A tryptophan on a strand of the bacterial protein RnfH is our landmark today. RnfH is the target, and the binder is an antibody Fv whose VH and VL domains both reach that tryptophan.

Here is the target: MKIGVVYALPSRQSWLSIDVPEGTTVKEAIQKSGILNQFPEIDLETQKVGIFGKAAALDAVVEEGARIEIYRPITVDPKTVKRRAAPEAPAAGGTES

And here is the starting design: VH: QVQLQESGPGLVKPSETLSLTCTVSGFSIRGDFWHWVRQAPGKGLEWLGVIESKGGAFRNTPFTSRLTISVDTSKNQFSLKLSSVTAADTAVYYCARDGTQYFDHWGQGTLVTVSS VL: EIVLTQSPDFQSVTPKEKVTITCRASQSVFKILHWYQQKPDQSPKLLIKHATQSVSGIPSRFSGSGSGTDFTLTINSLEAEDAATYYCQQGFDGTWTFGQGTKLEIK

Modelled complex:
Amino acid sequence: MKIGVVYALPSRQSWLSIDVPEGTTVKEAIQKSGILNQFPEIDLETQKVGIFGKAAALDAVVEEGARIEIYRPITVDPKTVKRRAAPEAPAAGGTES
Amino acid sequence: QVQLQESGPGLVKPSETLSLTCTVSGFSIRGDFWHWVRQAPGKGLEWLGVIESKGGAFRNTPFTSRLTISVDTSKNQFSLKLSSVTAADTAVYYCARDGTQYFDHWGQGTLVTVSS
Amino acid sequence: EIVLTQSPDFQSVTPKEKVTITCRASQSVFKILHWYQQKPDQSPKLLIKHATQSVSGIPSRFSGSGSGTDFTLTINSLEAEDAATYYCQQGFDGTWTFGQGTKLEIK
Repeated sequence: MKIGVVYALPSRQSWLSIDVPEGTTVKEAIQKSGILNQFPEIDLETQKVGIFGKAAALDAVVEEGARIEIYRPITVDPKTVKRRAAPEAPAAGGTES
Repeated sequence: QVQLQESGPGLVKPSETLSLTCTVSGFSIRGDFWHWVRQAPGKGLEWLGVIESKGGAFRNTPFTSRLTISVDTSKNQFSLKLSSVTAADTAVYYCARDGTQYFDHWGQGTLVTVSS
Repeated sequence: EIVLTQSPDFQSVTPKEKVTITCRASQSVFKILHWYQQKPDQSPKLLIKHATQSVSGIPSRFSGSGSGTDFTLTINSLEAEDAATYYCQQGFDGTWTFGQGTKLEIK
């Protein structure tokens, strides 16, 4: 099923679309998208996520056409500490149908 | 068959707003993602942004201040407005369906000329 | 930002010959690289997805190869109808960028 993952900074914005199996959680979708490799400062333990502008749990199951949003930290300067940056191929779009 | 068709004025004056509509037929726009892409005459392709059927839009960074993308699911349409246009905005404008990280269906394109 | 550089910019080609077009990414895009054909006054048409995957309705003479930073589109017996401009496109980093294009002309 097709889903979107978005993370926006003031100077850079990223919109990803990927195919995932039914039953995929928010956390799994974010991990398969490759967005954490592109933005190693994202920390899912401290940053909120949402679906269609509403807060969502990382273990919530996503539905087809969902837009997962990773919000910037609530307070100003998140520490720019690098997260685990194990390189990994992102989920390829594409065998669906 | 999924078909996309752009419509709107082909001539827009500088500083005004460019407004286009994409009509989708043969498929519902719900549960999917819809893109705008443009191509200046003799130039390459440039992605403008994407919208989902509940109205959430995401715009390419250079366009965040001028571009609005909207959707009307009852008409199976999505639309583009680009404000404060200049001659640099003269292009063929395409709507396209998201194919996951690529574009699997394209409209026919419509030329919009920005000229006094 | 990921820059895609195609080579050559232009090529005059003879029917029945094998043609290759390259696309180089400024950083790895893994296999998230796609190819389009655009004929004059027409919209782009998807030829190859995910570097190597065939697309329904596309002639088998079109094939793609590569991963990471270096990609190739191959036309294994050029036909006159293949005169067009060809674009690569990456979807890896969510910025949806295209190469500058490669124009093929017949003879």

Every structure and outcome you will meet is computed, and none is measured at the bench. Residues are numbered sequentially along each chain, without an antibody numbering scheme. Each trial is compared with the parent, meaning the best design so far.

## Trial 1: VH 98

The VH D98W variant's predicted grip on the target is far looser than before. In the parent, this CDR-H3 aspartate makes a salt bridge and a backbone hydrogen bond with target Lys2, and also hydrogen bonds to target Ser17. With tryptophan, no reliable pose emerges, plausibly because a bulky neutral ring cannot replace a compact acid beside lysine.

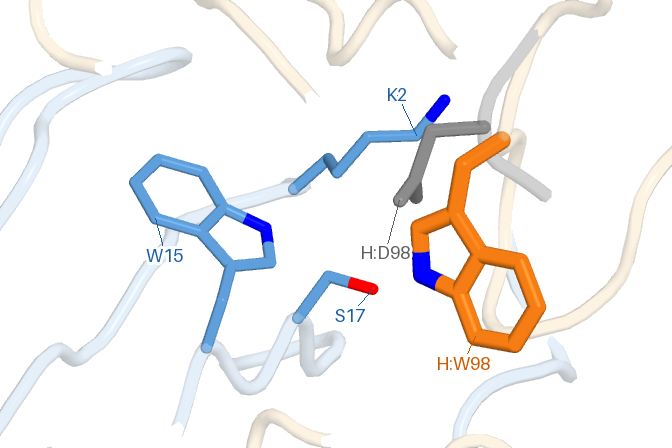
VH D98W is laid onto the parent's pose near target Lys2, Trp15 and Ser17, with the old side chain gray, the new one orange and target residues blue. Here and below, any dashes link polar atoms that lie close in one sampled model; the description keeps to bonds found in a majority of the models.

## Trial 2: VH 52

In terms of predicted binding, VH E52F makes the binder far inferior to the parent. This CDR-H2 glutamate rests against the target's Phe52 and forms a salt bridge with its Arg67. Phenylalanine has no charge to offer that arginine, which may be why the binder's placement becomes uncertain.

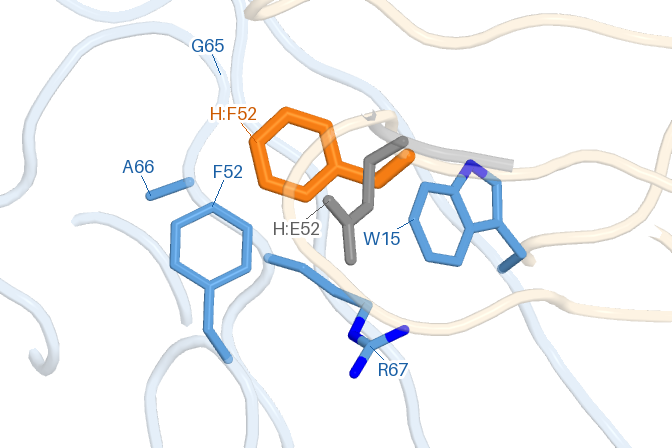
VH E52F is overlaid on the parent's pose beside target Trp15, Phe52 and Arg67.

## Trial 3: VH 32

The model says VH D32K greatly weakens the interface. Asp32, in CDR-H1, also forms a salt bridge with target Lys2. Reversing its charge presumably turns attraction into repulsion, and no convincing complex is found.

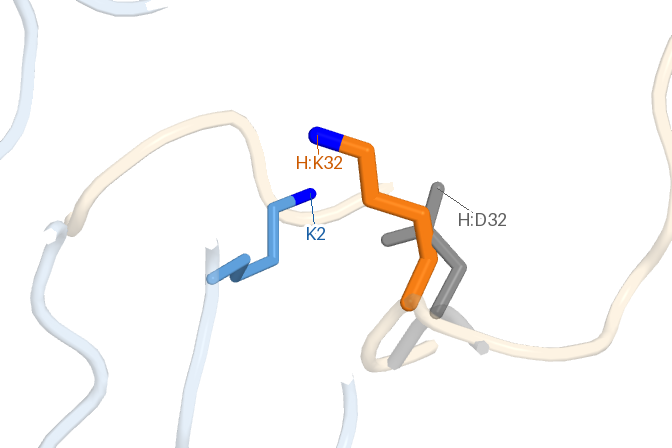
VH D32K appears on the parent's pose with target Lys2.

## Trial 4: VH 33

The VH F33Y variant's computed hold is much looser. Phe33 of CDR-H1 nestles among target Lys2, Ile3, Gly4, Trp15 and Gly65. Tyrosine adds only a hydroxyl, yet the pose becomes unreliable, suggesting a snug space with no room for an extra polar group.

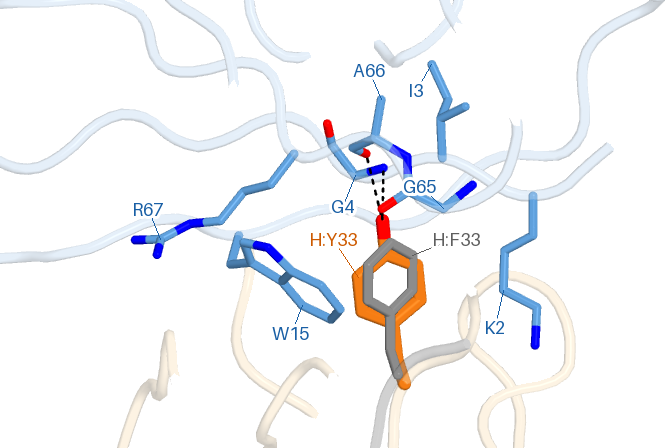
VH F33Y is shown among target Lys2, Gly4, Trp15 and Gly65.

## Trial 5: VH 52

For binding, VH E52Y is predicted to fall far below the parent. The glutamate's salt bridge to target Arg67 is gone, and no clear pose takes shape. Tyrosine can hydrogen bond, but a hydroxyl on a large ring is apparently no substitute for the acid.

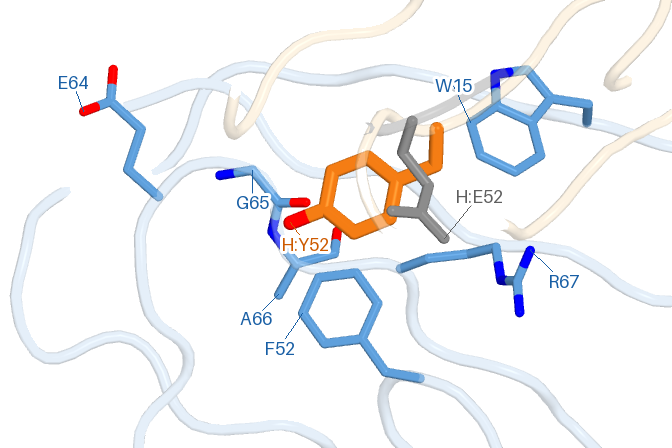
VH E52Y is placed on the parent's pose near target Trp15, Phe52 and Arg67.

## Trial 6: VH 50

According to the model, VH V50W severely weakens the interface. The small CDR-H2 valine lies against target Trp15. A tryptophan probably crowds that spot, and the variant cannot be placed with any assurance.

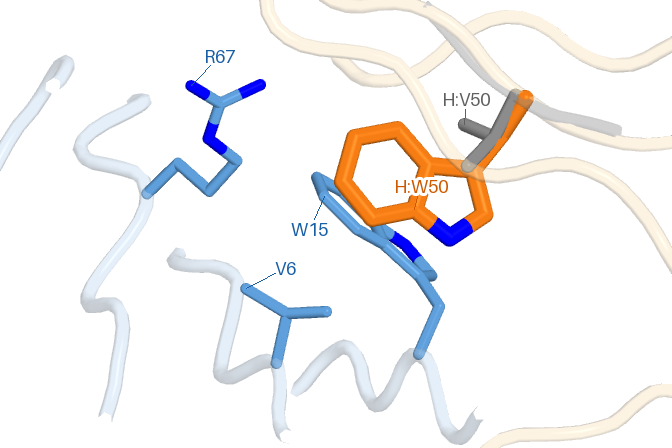
VH V50W is superimposed on the parent's pose with target Val6, Trp15 and Arg67.

## Trial 7: VL 92

The VL F92Y variant's predicted grip is tighter than before. In CDR-L3, phenylalanine lies against target Gln38 and Pro90. Tyrosine keeps the Gln38 packing and adds a backbone hydrogen bond to that residue, although the Pro90 contact drops out, as does the hydrogen bond from VH Thr100 to target Asp19. A ring with some polarity seems to suit the glutamine. This variant becomes the parent.

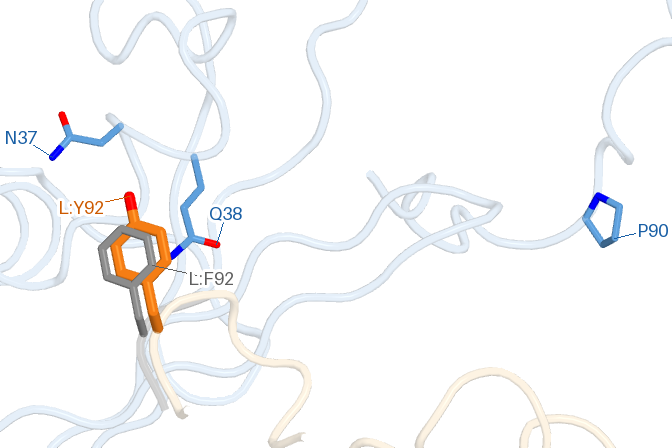
VL F92Y is shown with target Asn37, Gln38 and Pro90.

## Trial 8: VL 94

In computed binding, VL G94T is far inferior to the parent. This CDR-L3 glycine hydrogen bonds to target Trp15, backbone to backbone. So close an approach may leave no space for a branched side chain, and with threonine the binder has no settled position.

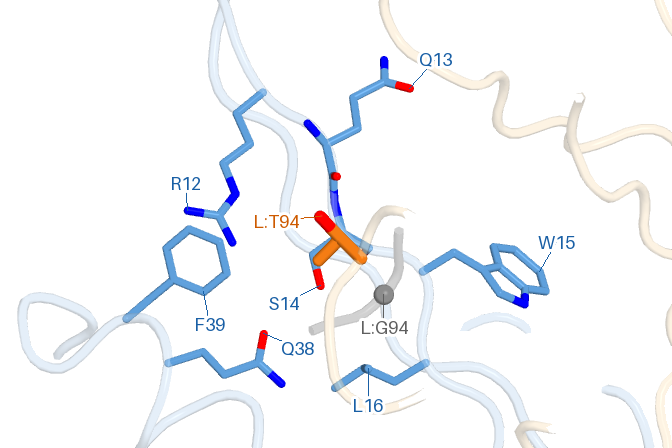
VL G94T is laid onto the parent's pose beside target Ser14, Trp15 and Leu16.

## Trial 9: VH 33 and 100

The model says VH F33I with VH T100W greatly weakens the interface. In the parent, Phe33 fills its niche by target Trp15, while Thr100 of CDR-H3 lies along target Lys2, Ser17, Ile18 and Asp19. The variant has no trustworthy pose. Losing the flat ring, adding bulk against the strand, or both could be responsible.

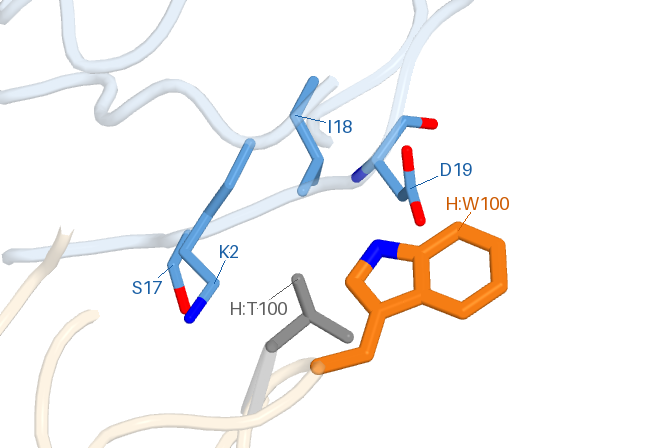
VH T100W is overlaid on the parent's pose near target Lys2, Ser17, Ile18 and Asp19.

## Trial 10: VH 58

With VH F58L, the modelled grip tightens. The CDR-H2 phenylalanine touches target Gln13 and Trp15, and leucine reaches Ser14 as well. Perhaps the smaller hydrophobic side chain fits the strand more comfortably. Elsewhere, VL Tyr92 gains a hydrogen bond to target Gln38, while VH Gln101 loses its backbone hydrogen bond to target Ser17 and VL Trp96 stops packing against target Trp15. We carry the leucine forward.

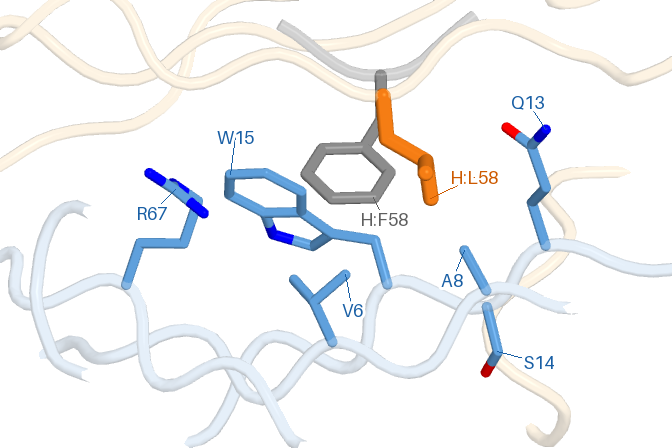
VH F58L is shown alongside target Gln13, Ser14 and Trp15.

## Trial 11: VH 33

As a binder, the VH F33D variant is expected to be far inferior to the parent. The ring that spans target Gly4, Trp15, Gly65 and their neighbours gives way to a short acid, and the pose becomes doubtful. Although target Lys2 is nearby, this position seems to need packing more than charge.

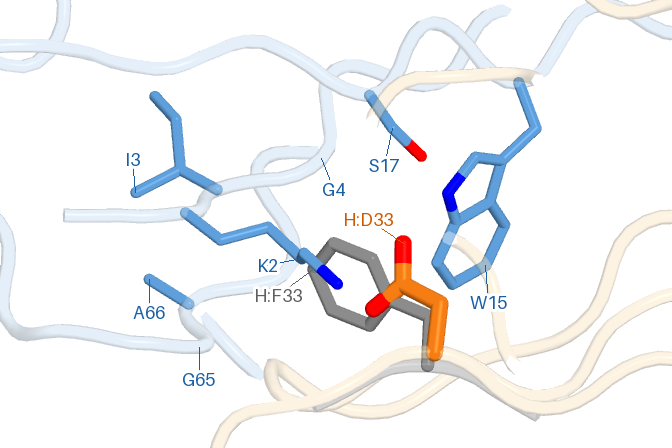
VH F33D appears on the parent's pose among target Lys2, Gly4, Trp15 and Gly65.

## Trial 12: VH 30 and 31

The model says VH R30T with VH G31S leaves the interface about as strong as before. At position 30 of CDR-H1, neither arginine nor threonine engages the target consistently. At 31, serine only grazes target Glu64 and Gly65, as glycine does. The parent stays.

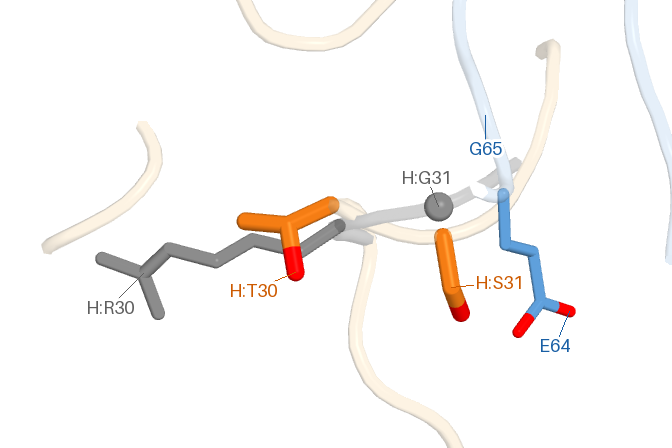
VH R30T and G31S are shown with target Glu64 and Gly65.

## Trial 13: VL 92

The VL Y92N variant's predicted hold is looser. Tyrosine both hydrogen bonds to target Gln38 and leans against it, whereas asparagine makes only a backbone hydrogen bond there. VH Gln101 recovers its backbone bond to target Ser17, but that apparently does not make up for the ring's packing. We keep tyrosine.

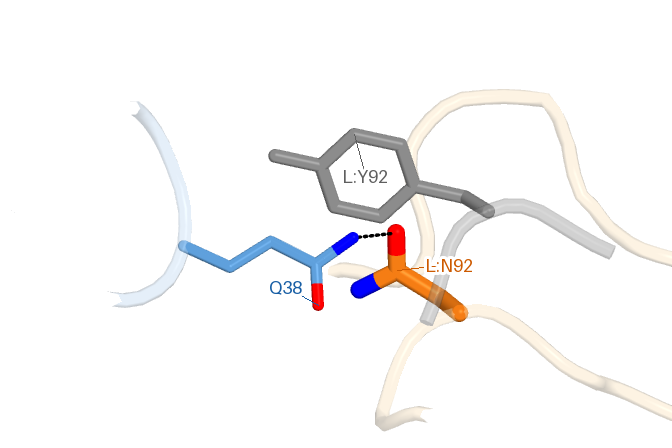
VL Y92N is shown beside target Gln38.

## Trial 14: VH 58 and 100

In terms of modelled binding, VH L58M with VH T100Y falls far below the parent. Leucine lies along target Gln13 to Trp15, and threonine against target Lys2, Ser17 and Ile18; with both replaced, no dependable pose remains. A large ring at VH 100 is again a suspect, though neither trial tests it alone.

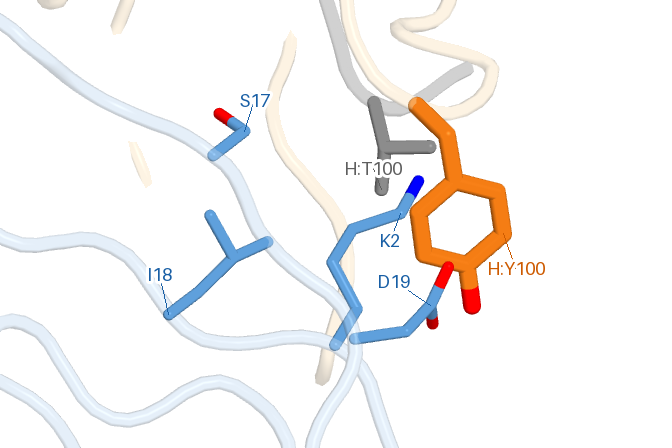
VH T100Y is placed on the parent's pose with target Lys2, Ser17, Ile18 and Asp19.

## Trial 15: VH 30 and VL 31

The model says VH R30T with VL K31N strengthens the interface. Neither position, in CDR-H1 and CDR-L1 respectively, has a lasting contact with the target before or after, so the contacts do not explain the gain. R30T also appeared in the neutral pair of trial 12, but neither change is isolated. Both pass into the new parent.

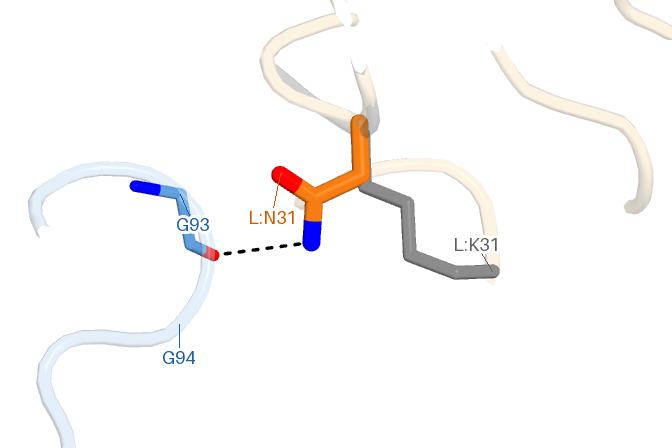
VL K31N is shown near target Gly93 and Gly94, with the old binder laid onto the new pose.

## Trial 16: VH 52 and 98

With VH E52F and VH D98Q together, the computed grip is far looser. In this parent, Glu52 packs against target Trp15, Phe52 and Arg67 without its earlier salt bridge, while Asp98 still pairs with target Lys2 and hydrogen bonds to Ser17. The variant has no credible pose. Removing acids beside basic target residues is a likely cause, but we cannot divide the blame.

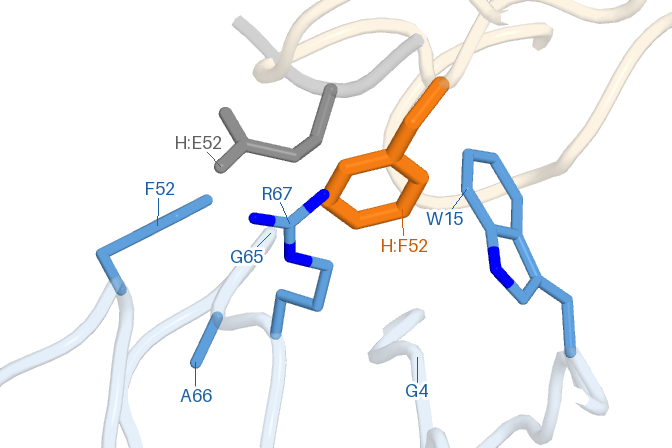
VH E52F is shown among target Trp15, Phe52 and Arg67.

## Trial 17: VH 31

For predicted binding, VH G31N is on par with the parent. Glycine only brushes target Lys2, Glu64 and Gly65, while asparagine settles against Glu64. That extra contact brings no evident benefit, and the change is not kept.

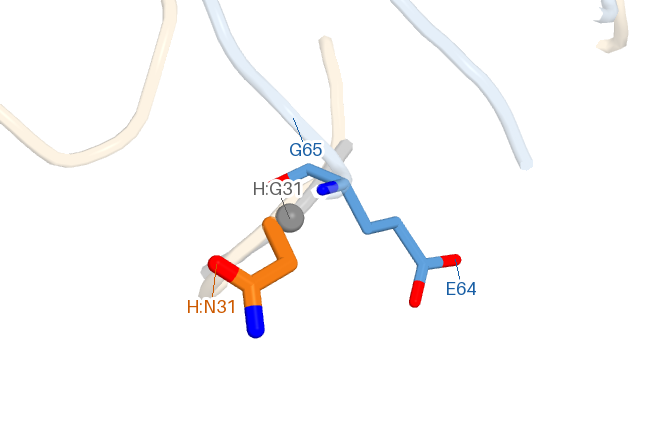
VH G31N is shown next to target Glu64 and Gly65.

## Trial 18: VH 52

In the model, VH E52I sharply weakens the interface. Glutamate fits against target Trp15, Phe52 and Arg67, whereas isoleucine leaves the pose unresolved. Since an aliphatic side chain fares as poorly as the aromatic ones, the site probably favors a flexible acid near the arginine.

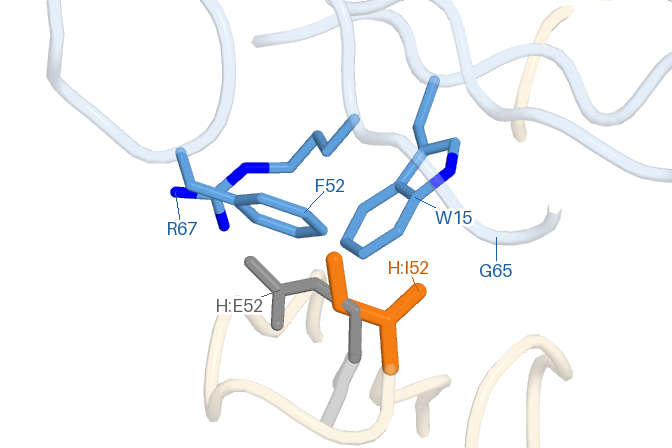
VH E52I is overlaid on the parent's pose near target Trp15, Phe52 and Arg67.

## What this target asks for

The best design of the series is the variant from trial 15, carrying VH R30T and F58L with VL K31N and F92Y. It is predicted to bind far better than the start, and its interface is modelled with confidence.

Here is its sequence: VH: QVQLQESGPGLVKPSETLSLTCTVSGFSITGDFWHWVRQAPGKGLEWLGVIESKGGALRNTPFTSRLTISVDTSKNQFSLKLSSVTAADTAVYYCARDGTQYFDHWGQGTLVTVSS VL: EIVLTQSPDFQSVTPKEKVTITCRASQSVFNILHWYQQKPDQSPKLLIKHATQSVSGIPSRFSGSGSGTDFTLTINSLEAEDAATYYCQQGYDGTWTFGQGTKLEIK

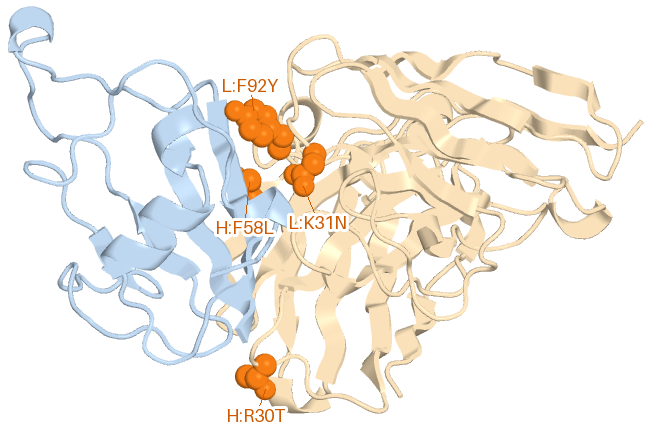
The whole final complex shows the target in pale blue and the binder in pale orange, with side chains that differ from the start as orange spheres.

So what should you take away? Around target Trp15, the predictions favor closely fitted hydrophobic side chains: phenylalanine at VH 33, a small valine at VH 50, and leucine over phenylalanine at VH 58. They also favor glycine at VL 94, where the backbones meet.

Around that core, they favor acids facing the target's bases, with VH Asp32 and Asp98 at target Lys2 and VH Glu52 near target Arg67. At VL 92, tyrosine does best of the residues tried, combining packing and hydrogen bonding at target Gln38. VH 30 and 31 appear more tolerant, and trading the basic residues at VH 30 and VL 31 for neutral polar ones helps as a pair.

The changes to avoid, on these predictions, are removing or reversing those acids, altering VH Phe33 even by a hydroxyl, and adding bulk at VH 50 or VL 94. Large rings at VH 100 look risky too, though that evidence comes only from paired changes.